Side-chain changes in a nanobody modelled against Methanothrix elongation factor 1-beta

The starting design is a 118-residue nanobody that sits against the β-strands of elongation factor 1-beta from Methanothrix. All structures and effects described here come from computational prediction, and none has been confirmed by experiment. Residues are numbered sequentially along each chain, without an antibody numbering scheme.

Target sequence: MGDAAVRMKVMPESTDVDLEKLAEDIRKAVPSFARMHAIEQKPIAFGLKALIVVTIMDDKGGRSPDEIEEAVRKLPGVESVEVEEVGLI

Starting nanobody: QVQLVESGGGLVRPGGSLRLSCAASGSEFYLYILGWYRQAPGKQRELVARINIIDRTDYADSVKGRFTISRDNAKNAVYLQMNSLKPEDTAVYYCNAIRVFRRDENYWGQGTQVTVSS

A model of the two together, with the target as the first chain:
């Protein structure tokens, strides 16, 4: 049974978004079929930073990374969410 | 990019113990599958122990019950505790890291010599 890592880039709406608060909201929003592995801040430009979110899920459990993406996209302060990579661990 | 530096090798008597350390430099250590390999003279490099990003481990049959791999993401380090050492364990031990999202990003240390002899 293999697990997969899912890497997502989360762009905040503006430089005014509190990234530590957003990170905590993301941790709470991850669906129960997945688990939080890490969140890191990545500078983009002009003081704007993205959050790089990595979660772990069962690659054969019938669930999709899209469900994680949608849960995070609904959070206040999120401009966009993009699944960048999926890899077997 | 990850650079790996092993330490802790040396000469030990049969039945003794050693702890190997591998210090990693670079970013995103928590995304690497880590391993220890060994190579004795005239033999192919073989897997000894591997630990994935969620701490699941795998061991060569010849070392099960004697060796323990562990990782410390806060210190960017992977360890191999080697107990009940035998002359057959004599080899150069190499630290290895593979990025979970790009398996062709495969990094090796320079190796540390372990010699088990009376």
């Amino acid at each position: 049974m293999g697990d997969a890592a899912v890497r997502m880039k989360v762009m905040p709406e503006s430089t005014d978004v509190d990234l530590e608060k957003l990170a905590e909201d993301i941790r709470k929003a991850v669906p129960s079929f997945a688990r939080m592995h890490a969140i890191e801040q990545k500078p983009i430009a002009f003081g704007l930073k993205a959050l790089i979110v990595v979660t772990i899920m069962d690659d054969k459990g019938g669930r999709s990374p899209d469900e994680i993406e949608e849960a995070v996209r609904k959070l206040p302060g999120v401009e966009s969410v993009e699944v960048e990579e999926v890899g077997l661990i | 990019q990850v650079q790996l530096v092993e330490s802790g090798g040396g000469l030990v008597r049969p039945g003794g113990s050693l702890r190997l350390s591998c210090a990693a430099s670079g970013s995103e250590f928590y995304l690497y599958i880590l391993g220890w390999y060994r190579q004795a003279p005239g033999k192919q490099r073989e897997l000894v122990a591997r630990i994935n990003i969620i701490d699941r481990t795998d061991y060569a049959d010849s070392v099960k019950g004697r060796f323990t791999i562990s990782r410390d993401n806060a210190k960017n380090a992977v360890y191999l505790q080697m107990n009940s050492l035998k002359p057959e364990d004599t080899a150069v031990y190499y630290c290895n890291a593979i990025r979970v999202f790009r398996r062709d990003e495969n990094y090796w240390g320079q190796g540390t010599q372990v010699t088990v002899s009376s």

In the binder's CDR1, Glu28 forms a salt bridge with target Arg7, Tyr30 lies against Ala38 and Glu40, and Leu31 meets Val54. In CDR2, Ile53 and Ile54 share target Ile89 and reach His37 and Ile56, respectively, while Arg56 pairs with target Asp3 close to the like-charged Arg35. In CDR3, Arg99 pairs with target Glu85 close to Arg7, and Val100 touches Ile89. Binder Phe101 covers target Ala5, Arg7, Glu85, Val86 and Gly87, and binder Arg103 hydrogen-bonds to the backbone of Leu88. This design is the first lead.

1. Per the model, E105D probably leaves recognition of the target intact. Neither Glu nor the shorter Asp at this CDR3 position makes a steady target contact. Elsewhere, binder Val100 gains target Gly87, and binder Arg99 loses its salt bridge to Glu85 at no evident net cost. The starting design remains the lead.

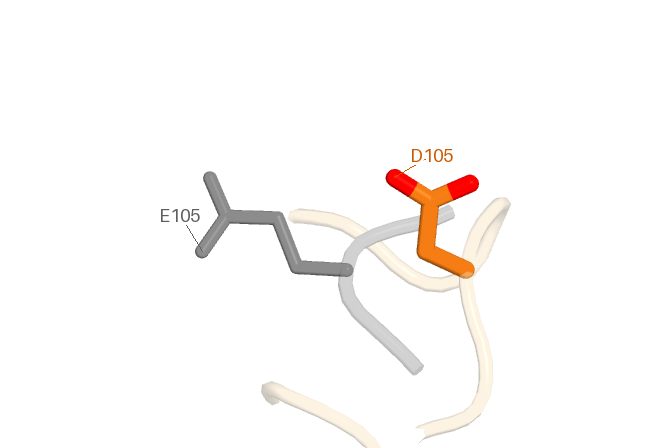
E105D, with the old side chain in gray and the new one in orange; target residues, blue in the close-ups, are too distant to be drawn here. Throughout, dashed lines are the polar contacts of just the one model drawn; some don't hold up in repeat predictions, and the text doesn't count them.

2. Consider L31M + I54L: predicted affinity is lowered relative to the current lead. Binder Leu31 originally meets target Val54, and binder Ile54 meets Ile56 and Ile89. Both replacements stay hydrophobic but differ in shape. The mutant cannot be placed reliably on the target, so its contacts offer no explanation, and neither change is kept.

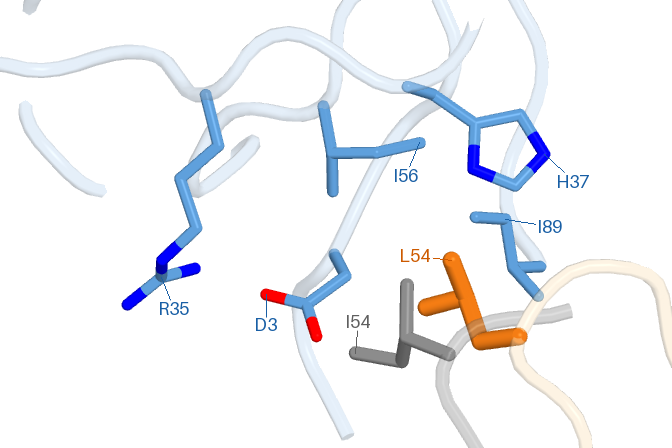
I54L with target Asp3, Arg35, His37, Ile56 and Ile89.

3. For I54Y + R103P, the prediction is a regression from the current lead. Tyr brings a large ring to the binder position facing target Ile56 and Ile89. Pro constrains CDR3 and lacks the hydrogen-bond donors of Arg103, which engages the target's Leu88 backbone. Either could be responsible, but the mutant's placement is too uncertain to tell.

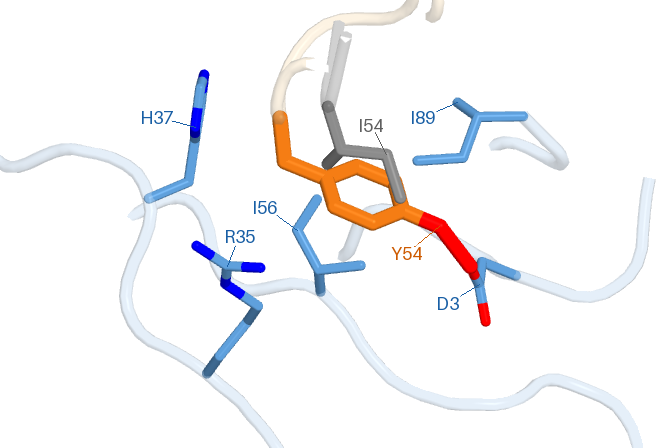
I54Y with target Asp3, Arg35, His37, Ile56 and Ile89.

4. Mutant F101Y gives a predicted loss of affinity. The only addition is a hydroxyl on the binder ring that covers target Ala5, Arg7 and Glu85 through Gly87, yet no dependable binding geometry emerges. The site may lack room or a hydrogen-bond partner for that group. Phe101 stays.

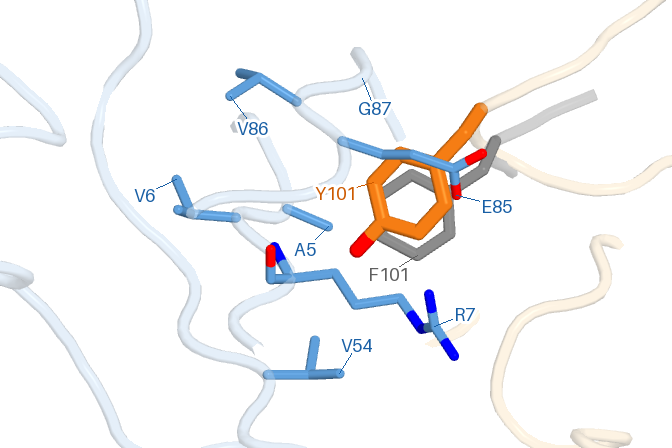
F101Y with target Ala5, Val6, Arg7, Val54, Glu85, Val86 and Gly87.

5. According to the model, R99Y probably enhances recognition greatly. Binder Arg99 pairs with target Glu85 but also places a positive charge beside Arg7, whereas the neutral Tyr only grazes Arg7. Binder Phe101 gains target Val6, and binder Ile53 loses His37. Relief of repulsion and better seating of Phe101 plausibly outweigh the lost salt bridge. This mutant becomes the current lead.

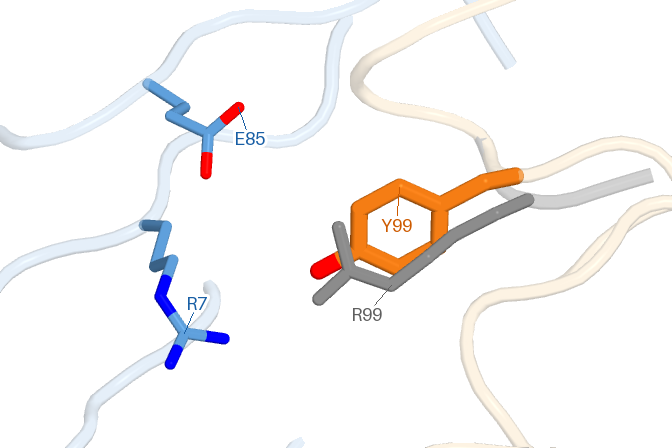
R99Y with target Arg7 and Glu85.

6. With I54P + F101L, predicted affinity falls far below that of the current lead. Pro restricts the CDR2 backbone at the contact with target Ile56 and Ile89. Leu removes the flat ring that spans target Ala5 through Arg7 and Glu85 through Gly87. The model finds no convincing arrangement for the complex, and the two effects cannot be separated.

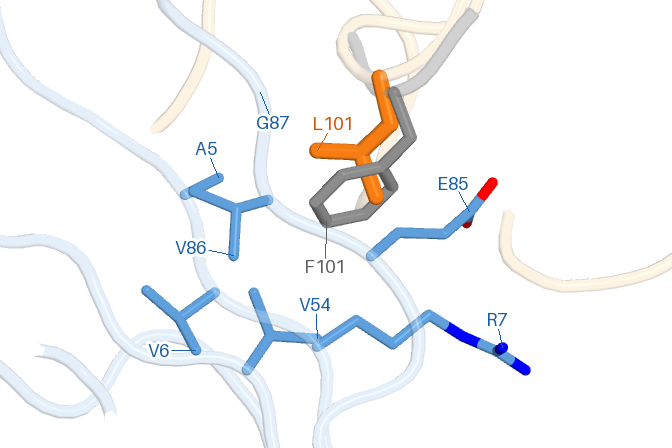
F101L with target Ala5, Val6, Arg7, Val54, Glu85, Val86 and Gly87.

7. I54P + F101M is a large predicted regression. Binder Pro54 keeps target Ile56 and reaches Arg35 but gives up Ile89. Binder Met101 retains Ala5, Glu85 and Val86 while losing Val6, Arg7 and Gly87, suggesting that a flexible chain covers this surface less well than a ring. New contacts from binder Tyr30 to His37 and Val54, and from Ile53 to His37, evidently do not compensate.

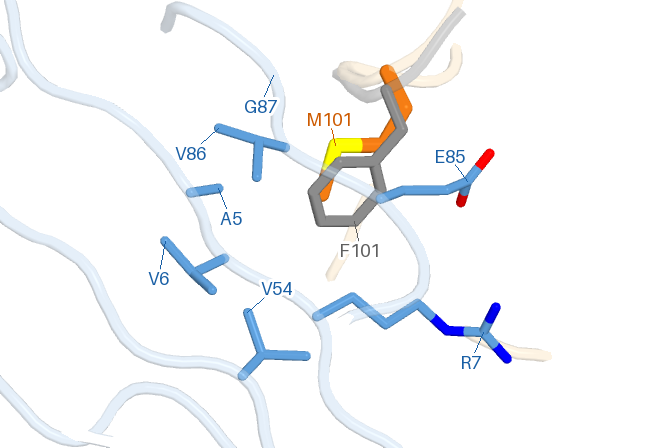
F101M with target Ala5, Val6, Arg7, Val54, Glu85, Val86 and Gly87.

8. Mutant Y30N + R103K yields a predicted gain in affinity. In the current lead, binder Tyr30 rests against target His37, Ala38 and Glu40; the smaller Asn instead hydrogen-bonds to His37 through its own backbone. Binder Lys103 preserves the bond to the Leu88 backbone. Binder Ile53 regains His37, and Phe101 loses Gly87. Less bulk may let CDR1 settle against the strand, although neither change is tested alone. Both are carried forward.

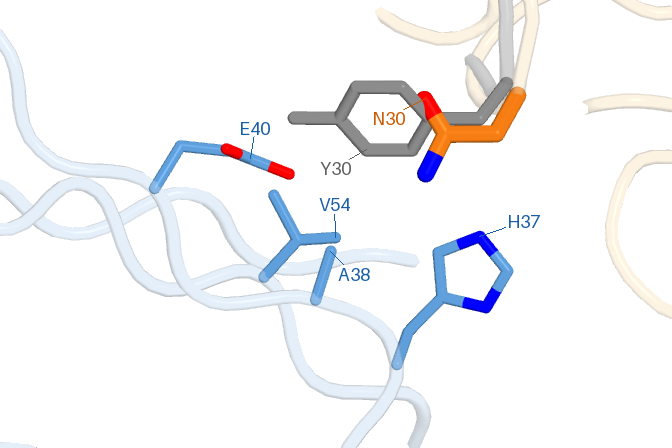
Y30N with target His37, Ala38, Glu40 and Val54.

9. In the model, L34M probably leaves recognition unaltered. Neither hydrophobic side chain at this CDR1 position touches the target consistently, and no contacts shift elsewhere. The current lead keeps Leu34.

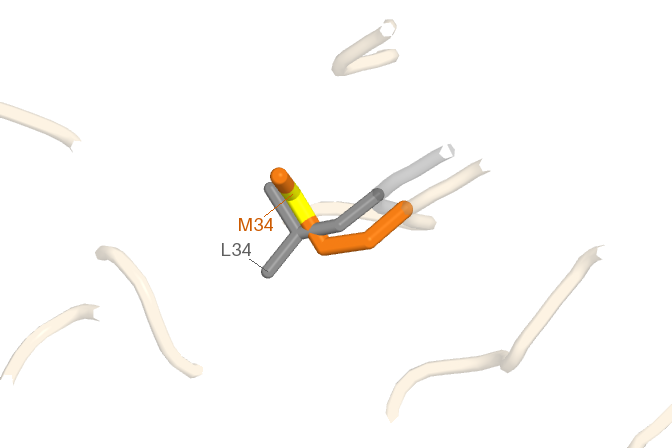
L34M, with no target residue close enough to be drawn.

10. Consider Y99W + V100I: the binder's predicted affinity is lowered. In the current lead, Tyr99 now hydrogen-bonds to target Arg7, whereas Trp, lacking the hydroxyl, only brushes it. Binder Val100 sits against Ala5 and Ile89, while Ile makes only glancing contact with these, Gly87 and Leu88. Binder Ile54 loses Ile56, and Phe101 trades Val6 for Gly87. The combined bulk may unseat CDR3, and both changes are dropped.

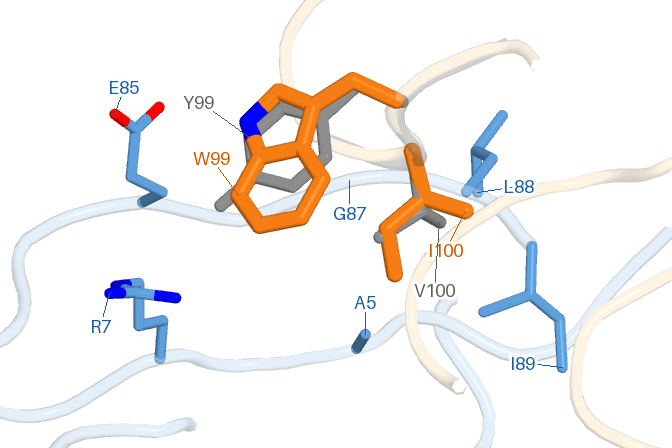
Y99W + V100I with target Ala5, Arg7, Glu85, Gly87, Leu88 and Ile89.

11. For E28D + F101E, the model predicts a severe regression. Asp shortens the binder side chain that forms a salt bridge with target Arg7. Glu puts a negative charge in place of the ring that, in the current lead, covers Ala5, Val6, Arg7, Val54, Glu85 and Val86. Burying a carboxylate near Glu85 is likely to be costly, but no trustworthy structure is available to check this.

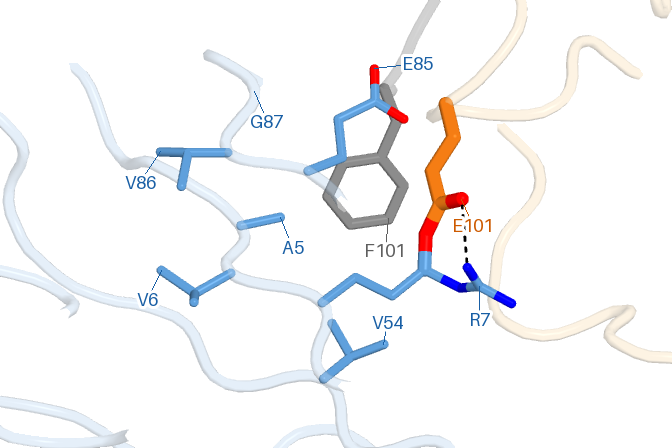
F101E with target Ala5, Val6, Arg7, Val54, Glu85, Val86 and Gly87.

12. Mutant N30R + N52V shows a large predicted loss of affinity. Binder Arg30 keeps the backbone hydrogen bond to target His37, adds a bond to that residue's backbone and touches Ala38. Binder Val52 contacts Ile89 more fully than Asn does, and Phe101 regains Gly87. These apparent gains do not explain the result, and neither change is adopted.

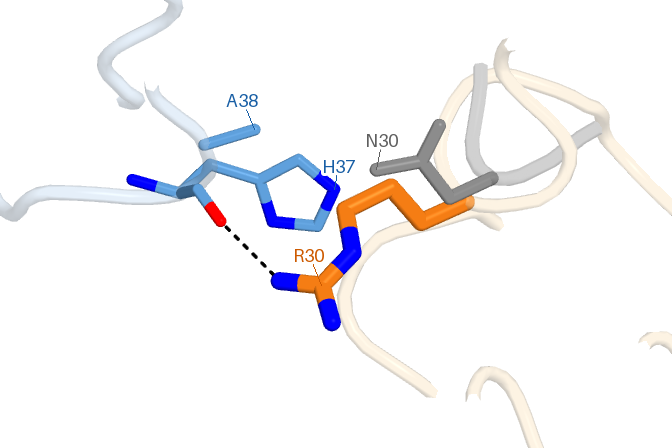
N30R with target His37 and Ala38.

13. Per the model, I53L + F101K probably impairs recognition severely. Leu reshapes the binder's hydrophobic contact with target His37, Ile56 and Ile89. Lys replaces the Phe101 ring with a positive charge on a largely nonpolar patch bordered by target Arg7. The latter is chemically the harsher change, although the complex is too poorly defined to assign the loss.

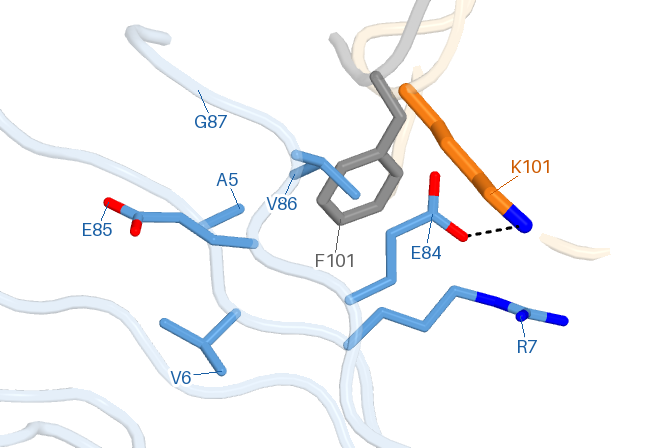
F101K with target Ala5, Val6, Arg7, Glu84, Glu85, Val86 and Gly87.

14. With R56D + F101V, predicted affinity drops sharply. Binder Arg56 pairs with target Asp3 near Arg35, so Asp would exchange that salt bridge for repulsion from Asp3, even if it suits Arg35 better. Val is probably too small to cover the strands beneath binder Phe101. Both explanations rest on chemistry alone, since the mutant has no well-defined position on the target.

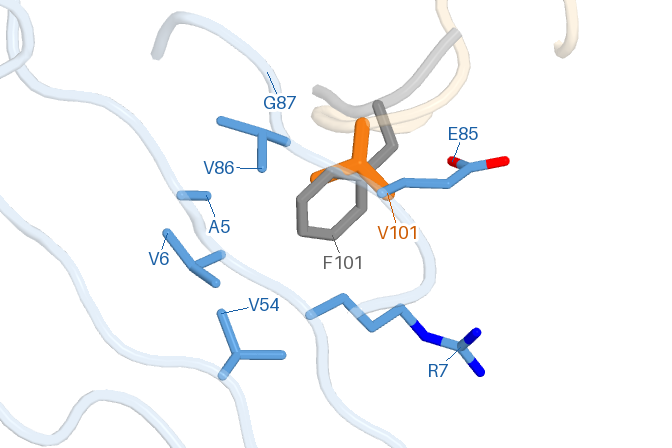
F101V with target Ala5, Val6, Arg7, Val54, Glu85, Val86 and Gly87.

15. N30L + I54W is a major predicted regression from the current lead. Binder Leu30 keeps the backbone hydrogen bond to target His37 and also leans against that residue. Binder Trp54 retains Ile56 but exchanges Ile89 for Asp3 and Arg35, while binder Arg56 gains Met1. Trading a hydrophobic partner for charged ones may be unfavorable, though Leu30 could also contribute.

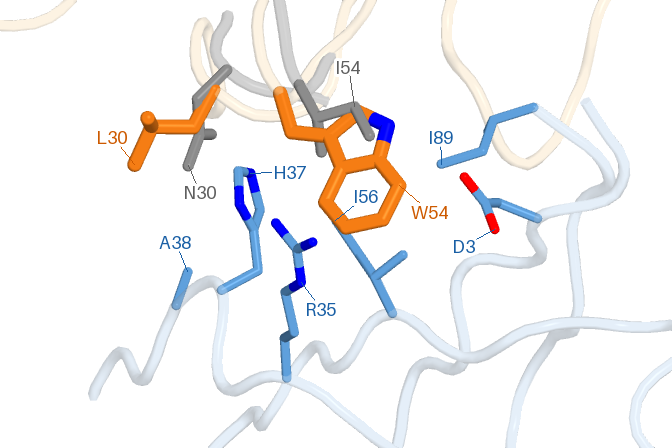
N30L + I54W with target Asp3, Arg35, His37, Ala38, Ile56 and Ile89.

16. Mutant I53L + D58N brings a predicted gain in affinity. Binder Leu53 meets the same target residues as Ile (His37, Ile56 and Ile89), and position 58 has no steady contact before or after losing its charge. Binder Ile33 gains Ile89, Val100 gains Gly87, and Arg102 approaches the like-charged Arg7. A subtly better fit around Ile89 is possible, but neither change can be credited alone. The result also points to F101K as the main liability in mutant 13. Both changes join the current lead.

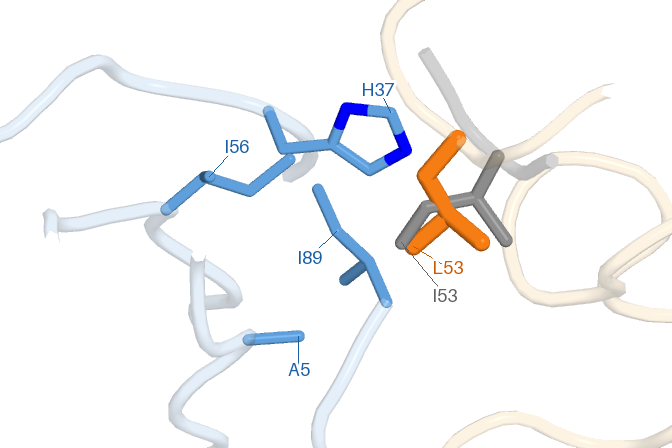
I53L with target Ala5, His37, Ile56 and Ile89.

17. According to the model, E28N + I54L probably weakens recognition. Binder Leu54 keeps the contacts that Ile has in the current lead, with target Arg35, Ile56 and Ile89. Neutral Asn28 gives up the salt bridge to target Arg7 and only skims Glu40. Binder Tyr99 also loses its hydrogen bond to Arg7, and Arg102 moves away from it. Disengagement from Arg7 is the likelier cause, although I54L also appears in unfavorable mutant 2. Neither change is kept.

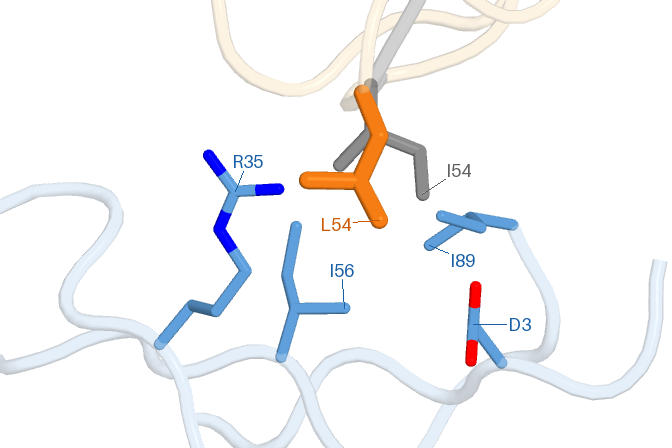
I54L with target Asp3, Arg35, Ile56 and Ile89.

The best design overall is mutant 16, which carries Y30N + I53L + D58N + R99Y + R103K. It has a confidently modelled interface and is predicted to bind far better than the starting design.

Final nanobody: QVQLVESGGGLVRPGGSLRLSCAASGSEFNLYILGWYRQAPGKQRELVARINLIDRTNYADSVKGRFTISRDNAKNAVYLQMNSLKPEDTAVYYCNAIYVFRKDENYWGQGTQVTVSS

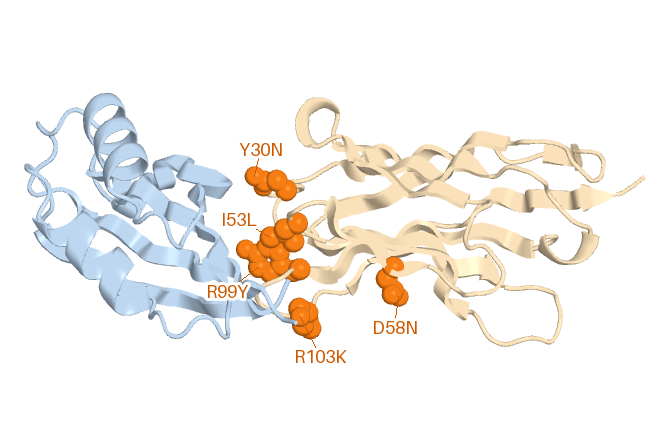
The final complex, with the target in pale blue, the binder in pale orange and the side chains that differ from the start as orange spheres.

The predictions favor Phe at binder position 101, lying across target Ala5, Val6, Arg7, Val54, Glu85 and Val86. Tyr is unfavorable there on its own, and every aliphatic or charged replacement fares much worse, though always alongside another change. Target Arg7 appears best served by a salt bridge from Glu28 and a hydrogen bond from Tyr99. Arg at 99 is disfavored, but positive charge is not excluded from the area: in the final design, binder Arg102 sits near Arg7 while pairing with Glu85.

Around target Ile56 and Ile89, the predictions favor medium-sized aliphatic side chains, namely Leu53 and Ile54, with Ile33, Asn52 and Val100 also meeting Ile89. Binder Leu31 supplies a further hydrophobic contact with target Val54. The favored polar contacts join binder Arg56 to Asp3, the Asn30 backbone to His37, and Lys103 to the Leu88 backbone.

On the weaker evidence of paired changes, the predictions argue against replacing Ile54, especially with Pro or an aromatic residue, enlarging positions 30, 99 and 100, altering Glu28, reversing the charge at 56 and placing Pro at 103. Conservative changes at the noncontacting positions 34 and 105 make little predicted difference.